# Reading a minibinder's interface with S-protein homolog 2

The starting design is a 63-residue, three-helix minibinder set against S-protein homolog 2 from Brassicaceae. Every structure and outcome here comes from a prediction model, with nothing measured in the lab.

Target: MDIPKQYLSLFILIIFITTKLSQADHKNDIPVPNDPSSTNSVFPTSKRTVEINNDLGNQLTLLYHCKSKDDDLGNRTLQPGESWSFSFGRQFFGRTLYFCSFSWPNESHSFDIYKDHRDSGGDNKCESDRCVWKIRRNGPCRFNDETKQFDLCYPWNKSLY

Starting design: QQLSPLDQEELQFGMQMMQNINQLSPQQRDEFFRAFGMHLYRVYLKLRFGMDDDDLDEEQRRQ

Structure prediction before any mutation:
């Protein structure tokens, strides 16, 4: 269900007017009832963990490199059946994206191992704070909390060449 | 051109925070408006220019 575009314009105008009214008093150094031990952020944050399992079969070692705009997780390997995980804080209003290269002999692929709009929103989101993947030759499959199966399978990202 | 469930959830959160804006410190108001303003711009790009989440992800990868 879409928000009608005319209401978006009214919403922006209402925000602008409300902001102007709120800024009538620009000297507000008094403490608010916030946690003083933190950065005083007003945003909820939540931890997310991504787990990667080498399910290639045929005794293949998986080479991979994951990064985001802010983090480079480095070149890594997983032996057959091994797993590895990393954690981050999900930013409200942000769009966290971790994208990875995956390779093994004669094969090289890319996949977005985590993105907010797939994995933290919508029908197939991770229902827990842990998104678990099995890396298979035809593409990664994610654990589905409803079926308790690794049945959320995705193709590798398309190559431009 | 449809907003994702996450986009809508966060838009609703931002509107709810506006109802309490006078209870925030000036620093908290600045933080909120910067972040919510960026969210509204993302929504604007989707509705006005038809960008989808894949387009926005690709822009992030190019950083």
């Amino acid at each position: 269900m879409d928000i009608p575009k005319q209401y978006l314009s009214l919403f922006i105008l209402i925000i602008f007017i409300t902001t102007k009214l709120s800024q009538a008093d620009h000297k507000n150094d008094i403490p608010v009832p916030n946690d003083p031990s933190s950065t005083n952020s007003v945003f909820p944050t939540s931890k997310r963990t991504v787990e990667i399992n080498n399910d290639l079969g045929n005794q293949l070692t998986l080479l991979y490199h994951c990064k985001s705009k802010d983090d480079d997780l480095g070149n890594r390997t997983l032996q057959p059946g091994e797993s590895w995980s990393f954690s981050f804080g999900r930013q409200f209003f942000g769009r966290t994206l971790y994208f990875c290269s995956f390779s093994w002999p004669n094969e090289s692929h890319s996949f977005d191992i985590y993105k907010d709009h797939r994995d933290s929103g919508g029908d197939n989101k991770c229902e827990s704070d842990r998104c678990v993947w099995k890396i298979r030759r035809n593409g990664p499959c994610r654990f589905n909390d409803e079926t308790k199966q690794f049945d959320l399978c995705y193709p590798w990202n398309k190559s431009l060449y | 051109q449809q907003l994702s469930p996450l986009d809508q959830e966060e838009l609703q959160f931002g509107m709810q925070m506006m109802q309490n804006i006078n209870q925030l410190s000036p620093q908290q108001r600045d933080e909120f408006f910067r972040a919510f303003g960026m969210h509204l711009y993302r929504v604007y790009l989707k509705l006005r220019f038809g960008m989808d989440d894949d387009d926005l992800d690709e822009e992030q990868r190019r950083q």

Binder helices 1 and 2 surround the target's F93 with F13, F32, A35, F36 and H39. Nearby, binder D7 forms a salt bridge with target R95, and E10 with target R90 and R95. On helix 3, D54 and D57 pair with target K115, and R61 with target D112. Below, residues are the binder's unless marked as the target's.

## F to P at position 36, V to L at position 43

Q: How do these helix 2 swaps compare with the start?

A: The candidate ranks far lower. P36 still meets target F93, and position 43 has no lasting contact either way. The pose shifts, and R42 loses its hydrogen bond to the target F93 backbone. Proline may distort the helix.

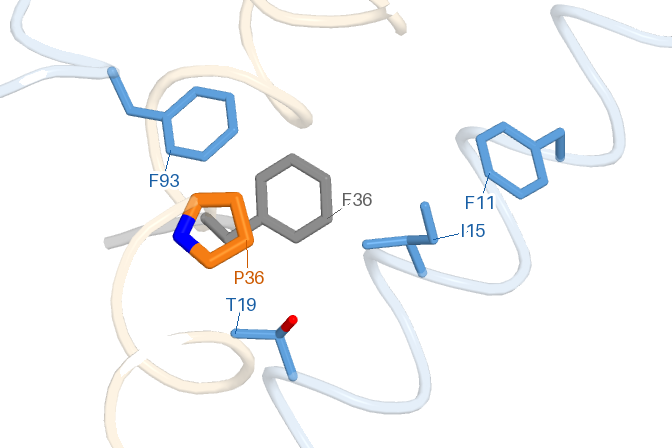
F to P at position 36 near target F93, with the old side chain gray, the new one orange and target residues blue. Only one of the repeated predictions is pictured each time, with dashes for its possible hydrogen bonds; the text counts only contacts that most of the models share.

## L to I at position 11, R to N at position 61

Q: What follows from editing helices 1 and 3?

A: Predicted binding is greatly impaired. Position 11 stays off the interface. N61 gives up arginine's salt bridge to target D112 and contact with target F99, meeting target R95 and L97 instead. R62 takes over the bridge in a shifted pose, apparently without compensating.

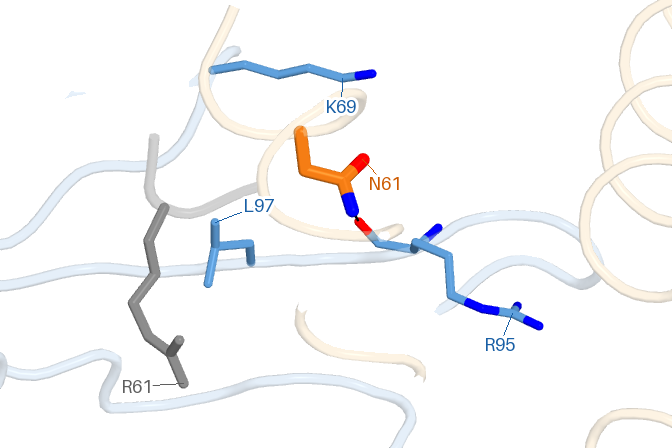
R to N at position 61, with target K69, R95 and L97.

## F to I at position 13, G to R at position 14

Q: Can helix 1 take these neighboring swaps?

A: The candidate badly underperforms in silico, and the model cannot place it reliably. F13 lay against target P44, F92 and F93, while G14 grazed target F93. Losing the ring or crowding in arginine could each disrupt this hydrophobic cluster.

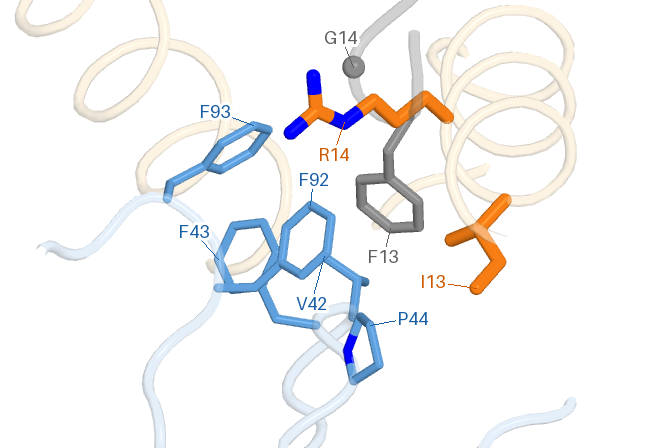
F to I at position 13 and G to R at position 14 on the earlier pose, near target F92 and F93.

## Y to L at position 41, E to K at position 59

Q: What about a smaller side chain and a charge reversal?

A: This candidate ranks higher and becomes the best design so far. Neither position holds a steady target contact before or after. Y44 newly meets target I12, but the contacts offer no clear explanation.

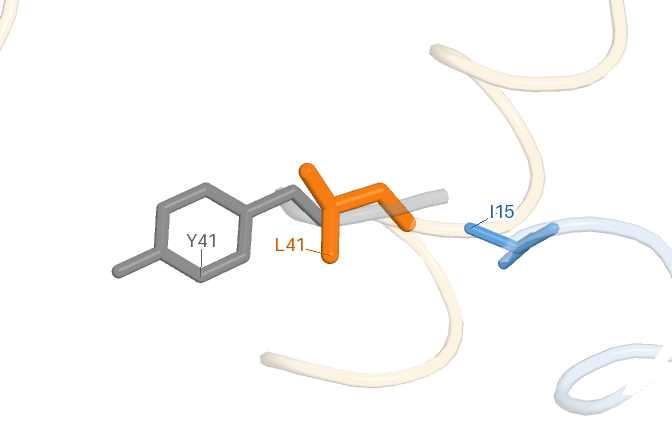
Y to L at position 41, with target I15.

## E to Q at position 9, A to L at position 35

Q: How does removing a charge while enlarging an alanine turn out?

A: Predicted binding improves, and both swaps carry forward. Q9 remains off the interface. In a shifted pose, L35 touches target F43 and F93, as alanine did. It may fill the space between those rings better, though its effect is not isolated.

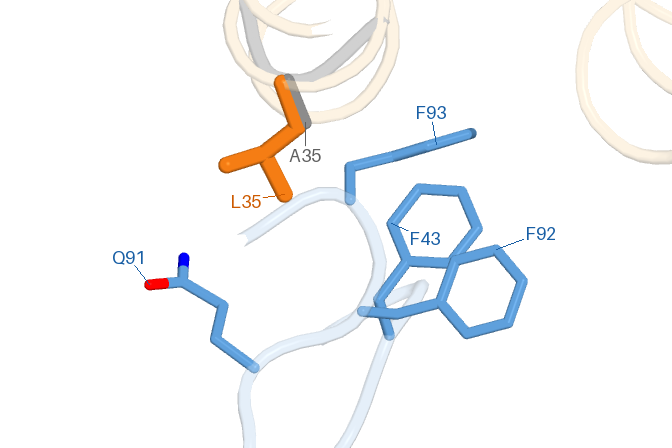
A to L at position 35, with target F43 and F93.

## M to W at position 38, F to Y at position 49

Q: Do new aromatic side chains on helix 2 matter?

A: The ranking is essentially unchanged, and neither swap is kept. The pose moves, but neither position engages the target steadily, before or after.

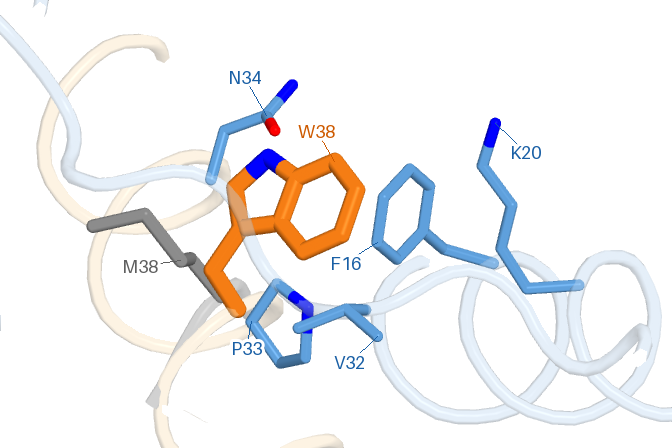
M to W at position 38, with target V32, P33 and N34.

## M to W at position 38, L to Y at position 41, L to F at position 56

Q: What if tryptophan comes with the original tyrosine and a phenylalanine?

A: The candidate outperforms the best design so far in silico and replaces it. The pose shifts, and these previously idle positions engage. W38 rests on target P33, D35 and P36, and F56 on target V32. Y41 meets target L21 and P33 and hydrogen-bonds to the target P31 backbone.

Aromatic rings plausibly suit this proline-rich loop. Since W38 and Y41 each appeared earlier without these contacts, the gain may depend on the combination.

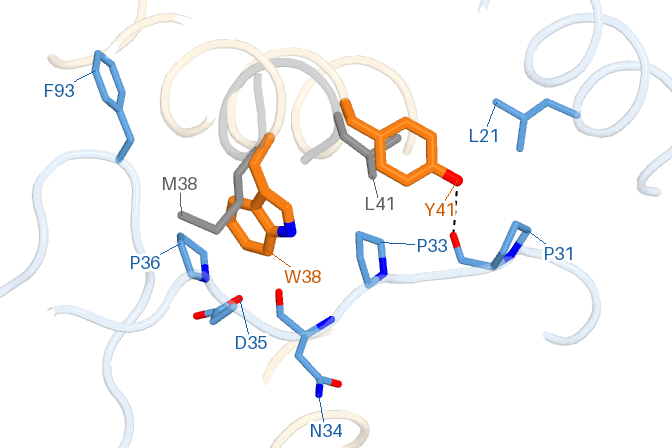
M to W at position 38 and L to Y at position 41, with target L21, P31, P33 and P36.

## F to V at position 36, D to L at position 53, Q to D at position 60

Q: How do these swaps across helices 2 and 3 fare?

A: The candidate is far less likely to bind, by the model, and has no dependable placement. F36 touched target F93, and D53 target H117. Q60 hydrogen-bonded to the target R95 backbone and lay beside target D35, which an aspartate might repel. Any of these swaps could be responsible.

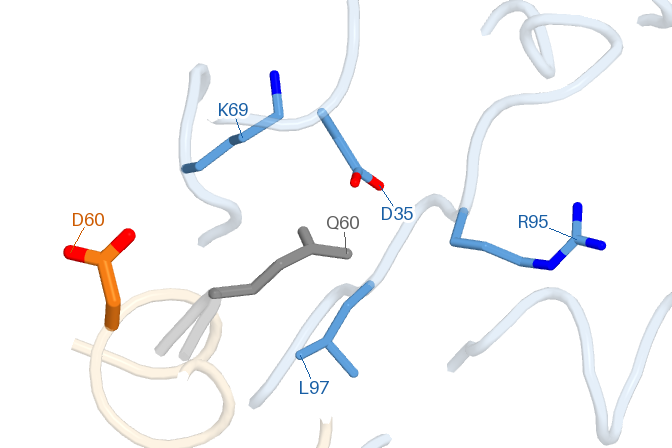
Q to D at position 60 on the earlier pose, with target D35, R95 and L97.

## E to Q at position 10, K to D at position 59

Q: What comes of neutralizing one charge and reversing another?

A: The result is a poorer predicted binder. Position 59 touches target V32 either way. Q10 hydrogen-bonds to the backbone of target F92 and G94 but lacks glutamate's salt bridges to target R90 and R95, a likely cost.

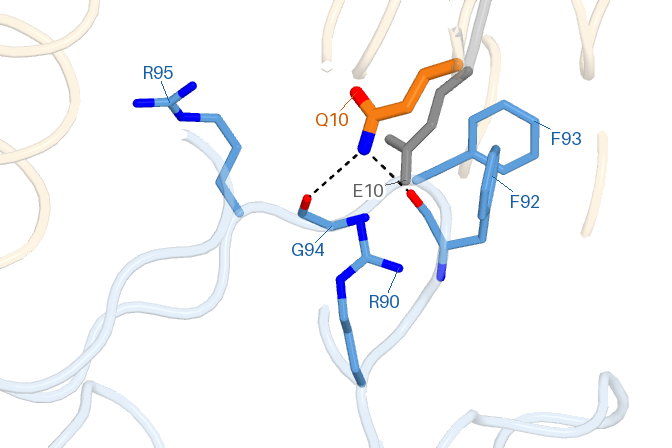
E to Q at position 10, with target R90, F92, G94 and R95.

## E to Q at position 10, F to R at position 49

Q: Does glutamine behave differently with another partner?

A: This candidate also ranks lower. Q10 again forfeits the salt bridges. R49 keeps target I30 and hydrogen-bonds to the target A24 backbone, but loses phenylalanine's contact with target L21. The repeat suggests that position 10's charge matters.

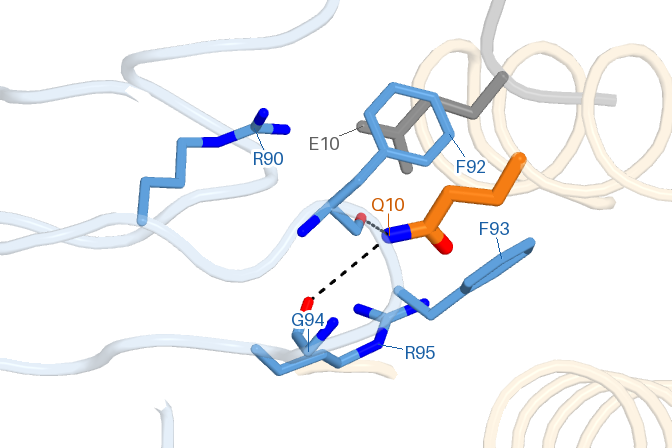
E to Q at position 10, with target R90, F93 and R95.

## D to L at position 7, F to H at position 56

Q: What if one site turns nonpolar and another polar?

A: The ranking falls sharply. L7 cannot form aspartate's salt bridge with target R95, and H56 only brushes target V32, where phenylalanine sat firmly. D53 picks up target R95, but Q60 loses its hydrogen bond to that residue's backbone.

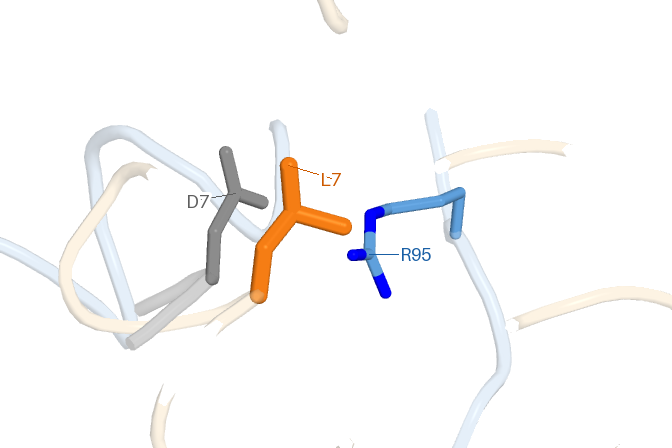
D to L at position 7, with target R95.

## F to Y at position 56, Q to F at position 63

Q: How do aromatic swaps near the binder's end compare?

A: They are predicted to impair binding severely. Y56 keeps target V32 and adds a hydrogen bond to target D35. F63 abandons glutamine's hydrogen bond with target N34 for target K67, F99 and C100. W38 and L45 lose contact with target D35 and I30, respectively, perhaps loosening the hold on that loop.

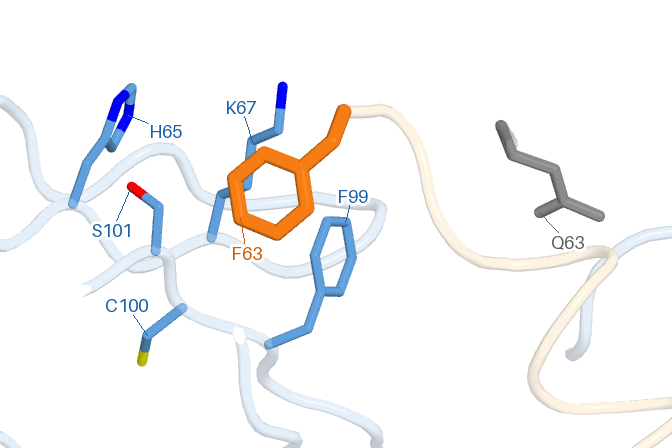
Q to F at position 63, with target K67, F99 and C100.

## L to F at position 35, D to M at position 55, D to V at position 57

Q: What does a more hydrophobic surface do?

A: It makes a much poorer predicted binder. F35 reaches further, adding target S37, S38 and F43. However, the salt bridges from D55 to target K27 and D57 to target K115 disappear, as does D57's hydrogen bond to target H117. Those losses may outweigh the extra packing.

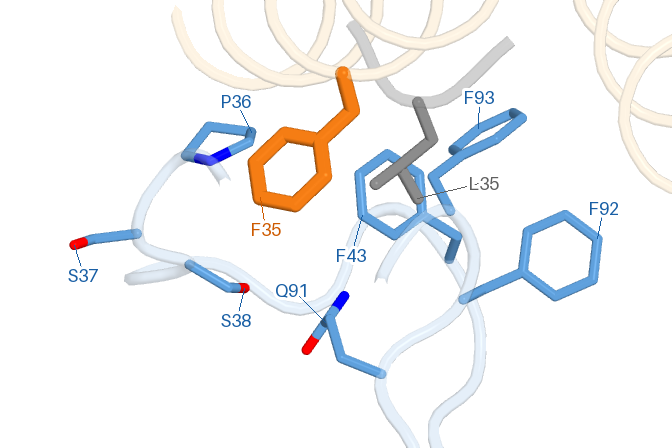
L to F at position 35, with target P36, S38, F43 and F93.

## E to M at position 10, Q to S at position 28, H to I at position 39

Q: Where does this candidate land?

A: It underperforms in silico. I39 still meets target F93, while S28 nearly loses target V42. M10 stays against target F92 and F93 without glutamate's salt bridges or backbone hydrogen bond, and D7's bridge to target R95 also goes. Lost charge pairing again seems a likely cause.

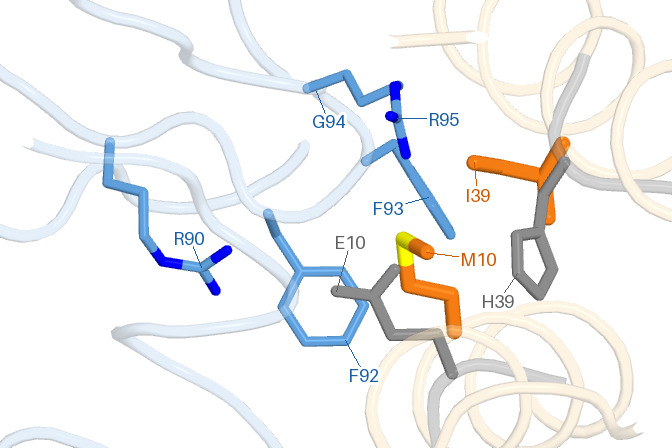
E to M at position 10 and H to I at position 39, with target R90, F93 and R95.

## D to E at position 7, D to K at position 53

Q: What happens when one acid lengthens and another turns basic?

A: The candidate ranks far lower, with no trustworthy pose. D7 paired with target R95, and D53 lay against target H117. Lysine might be repelled by this basic region, or glutamate might fit poorly.

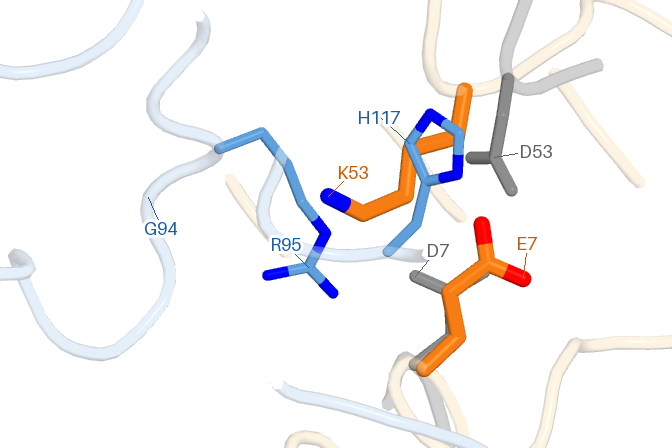
D to E at position 7 and D to K at position 53 on the earlier pose, with target R95 and H117.

## L to Q at position 35, R to Q at position 42, Q to L at position 63

Q: How does moving the glutamines around play out?

A: Binding becomes much less likely, by the model. Q35 puts a polar group against target F43 and F93. Q42 loses arginine's hydrogen bond to the target F93 backbone, as does E10, and L63 loses the one to target N34. Relieving R42's like-charge proximity to target R95 apparently does not compensate.

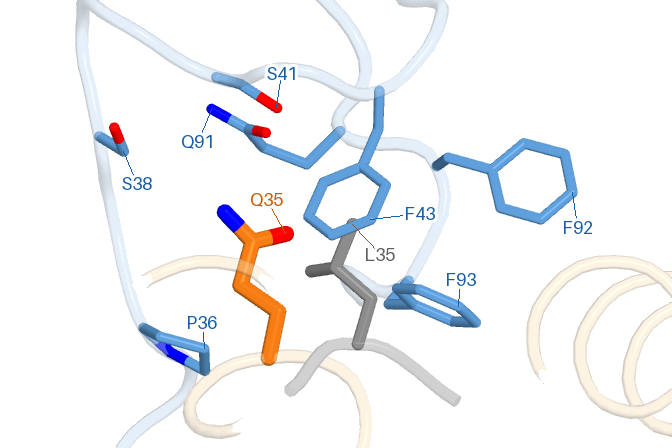
L to Q at position 35, with target F43, Q91 and F93.

## F to M at position 13, Q to E at position 27, H to Y at position 39

Q: What if position 13 loses its ring and position 39 gets a larger one?

A: Predicted binding weakens. Position 27 only skims target V42 either way, and Y39 retains target F93. M13 keeps target F92 but loses target F93, while E10 loses its backbone hydrogen bond there. Phenylalanine may brace this cluster better.

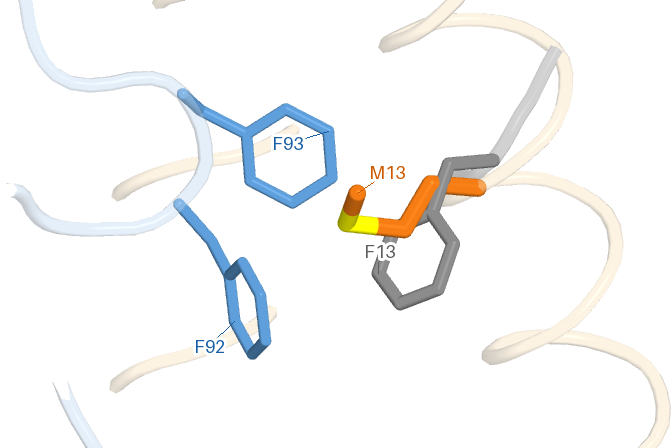
F to M at position 13, with target F92 and F93.

## The final design

The best overall is the candidate that introduced W38 and F56 and restored Y41, also carrying Q9, L35 and K59. It ranks far above the start, with a confidently predicted interface.

Final design: QQLSPLDQQELQFGMQMMQNINQLSPQQRDEFFRLFGWHLYRVYLKLRFGMDDDDFDEKQRRQ

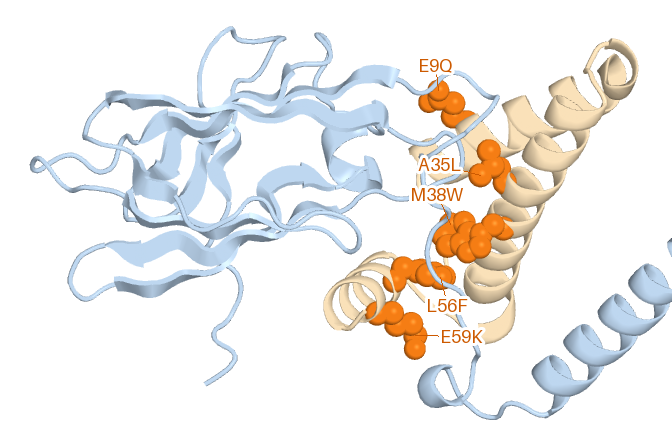
The final complex, with the target pale blue, the binder pale orange and side chains that differ from the start as orange spheres.

## What this target wants

Because the swaps came in groups, individual preferences are inferences. The predictions favor a largely hydrophobic cradle for target F93, built from F13, F32, L35, F36 and H39. They also favor aromatics at positions 38, 41, 49 and 56 along the target's stretch from L21 to P36.

Around these, they favor acids at positions 7, 10, 55 and 57, facing target R95, R90, K27 and K115, and R61 opposite target D112. R42, Q60 and Q63 supply hydrogen bonds, and D53 lies against target H117.

They argue against proline within helix 2, removing the rings at positions 13 and 36, glutamine at position 35, and trading salt bridges for extra hydrophobic contact.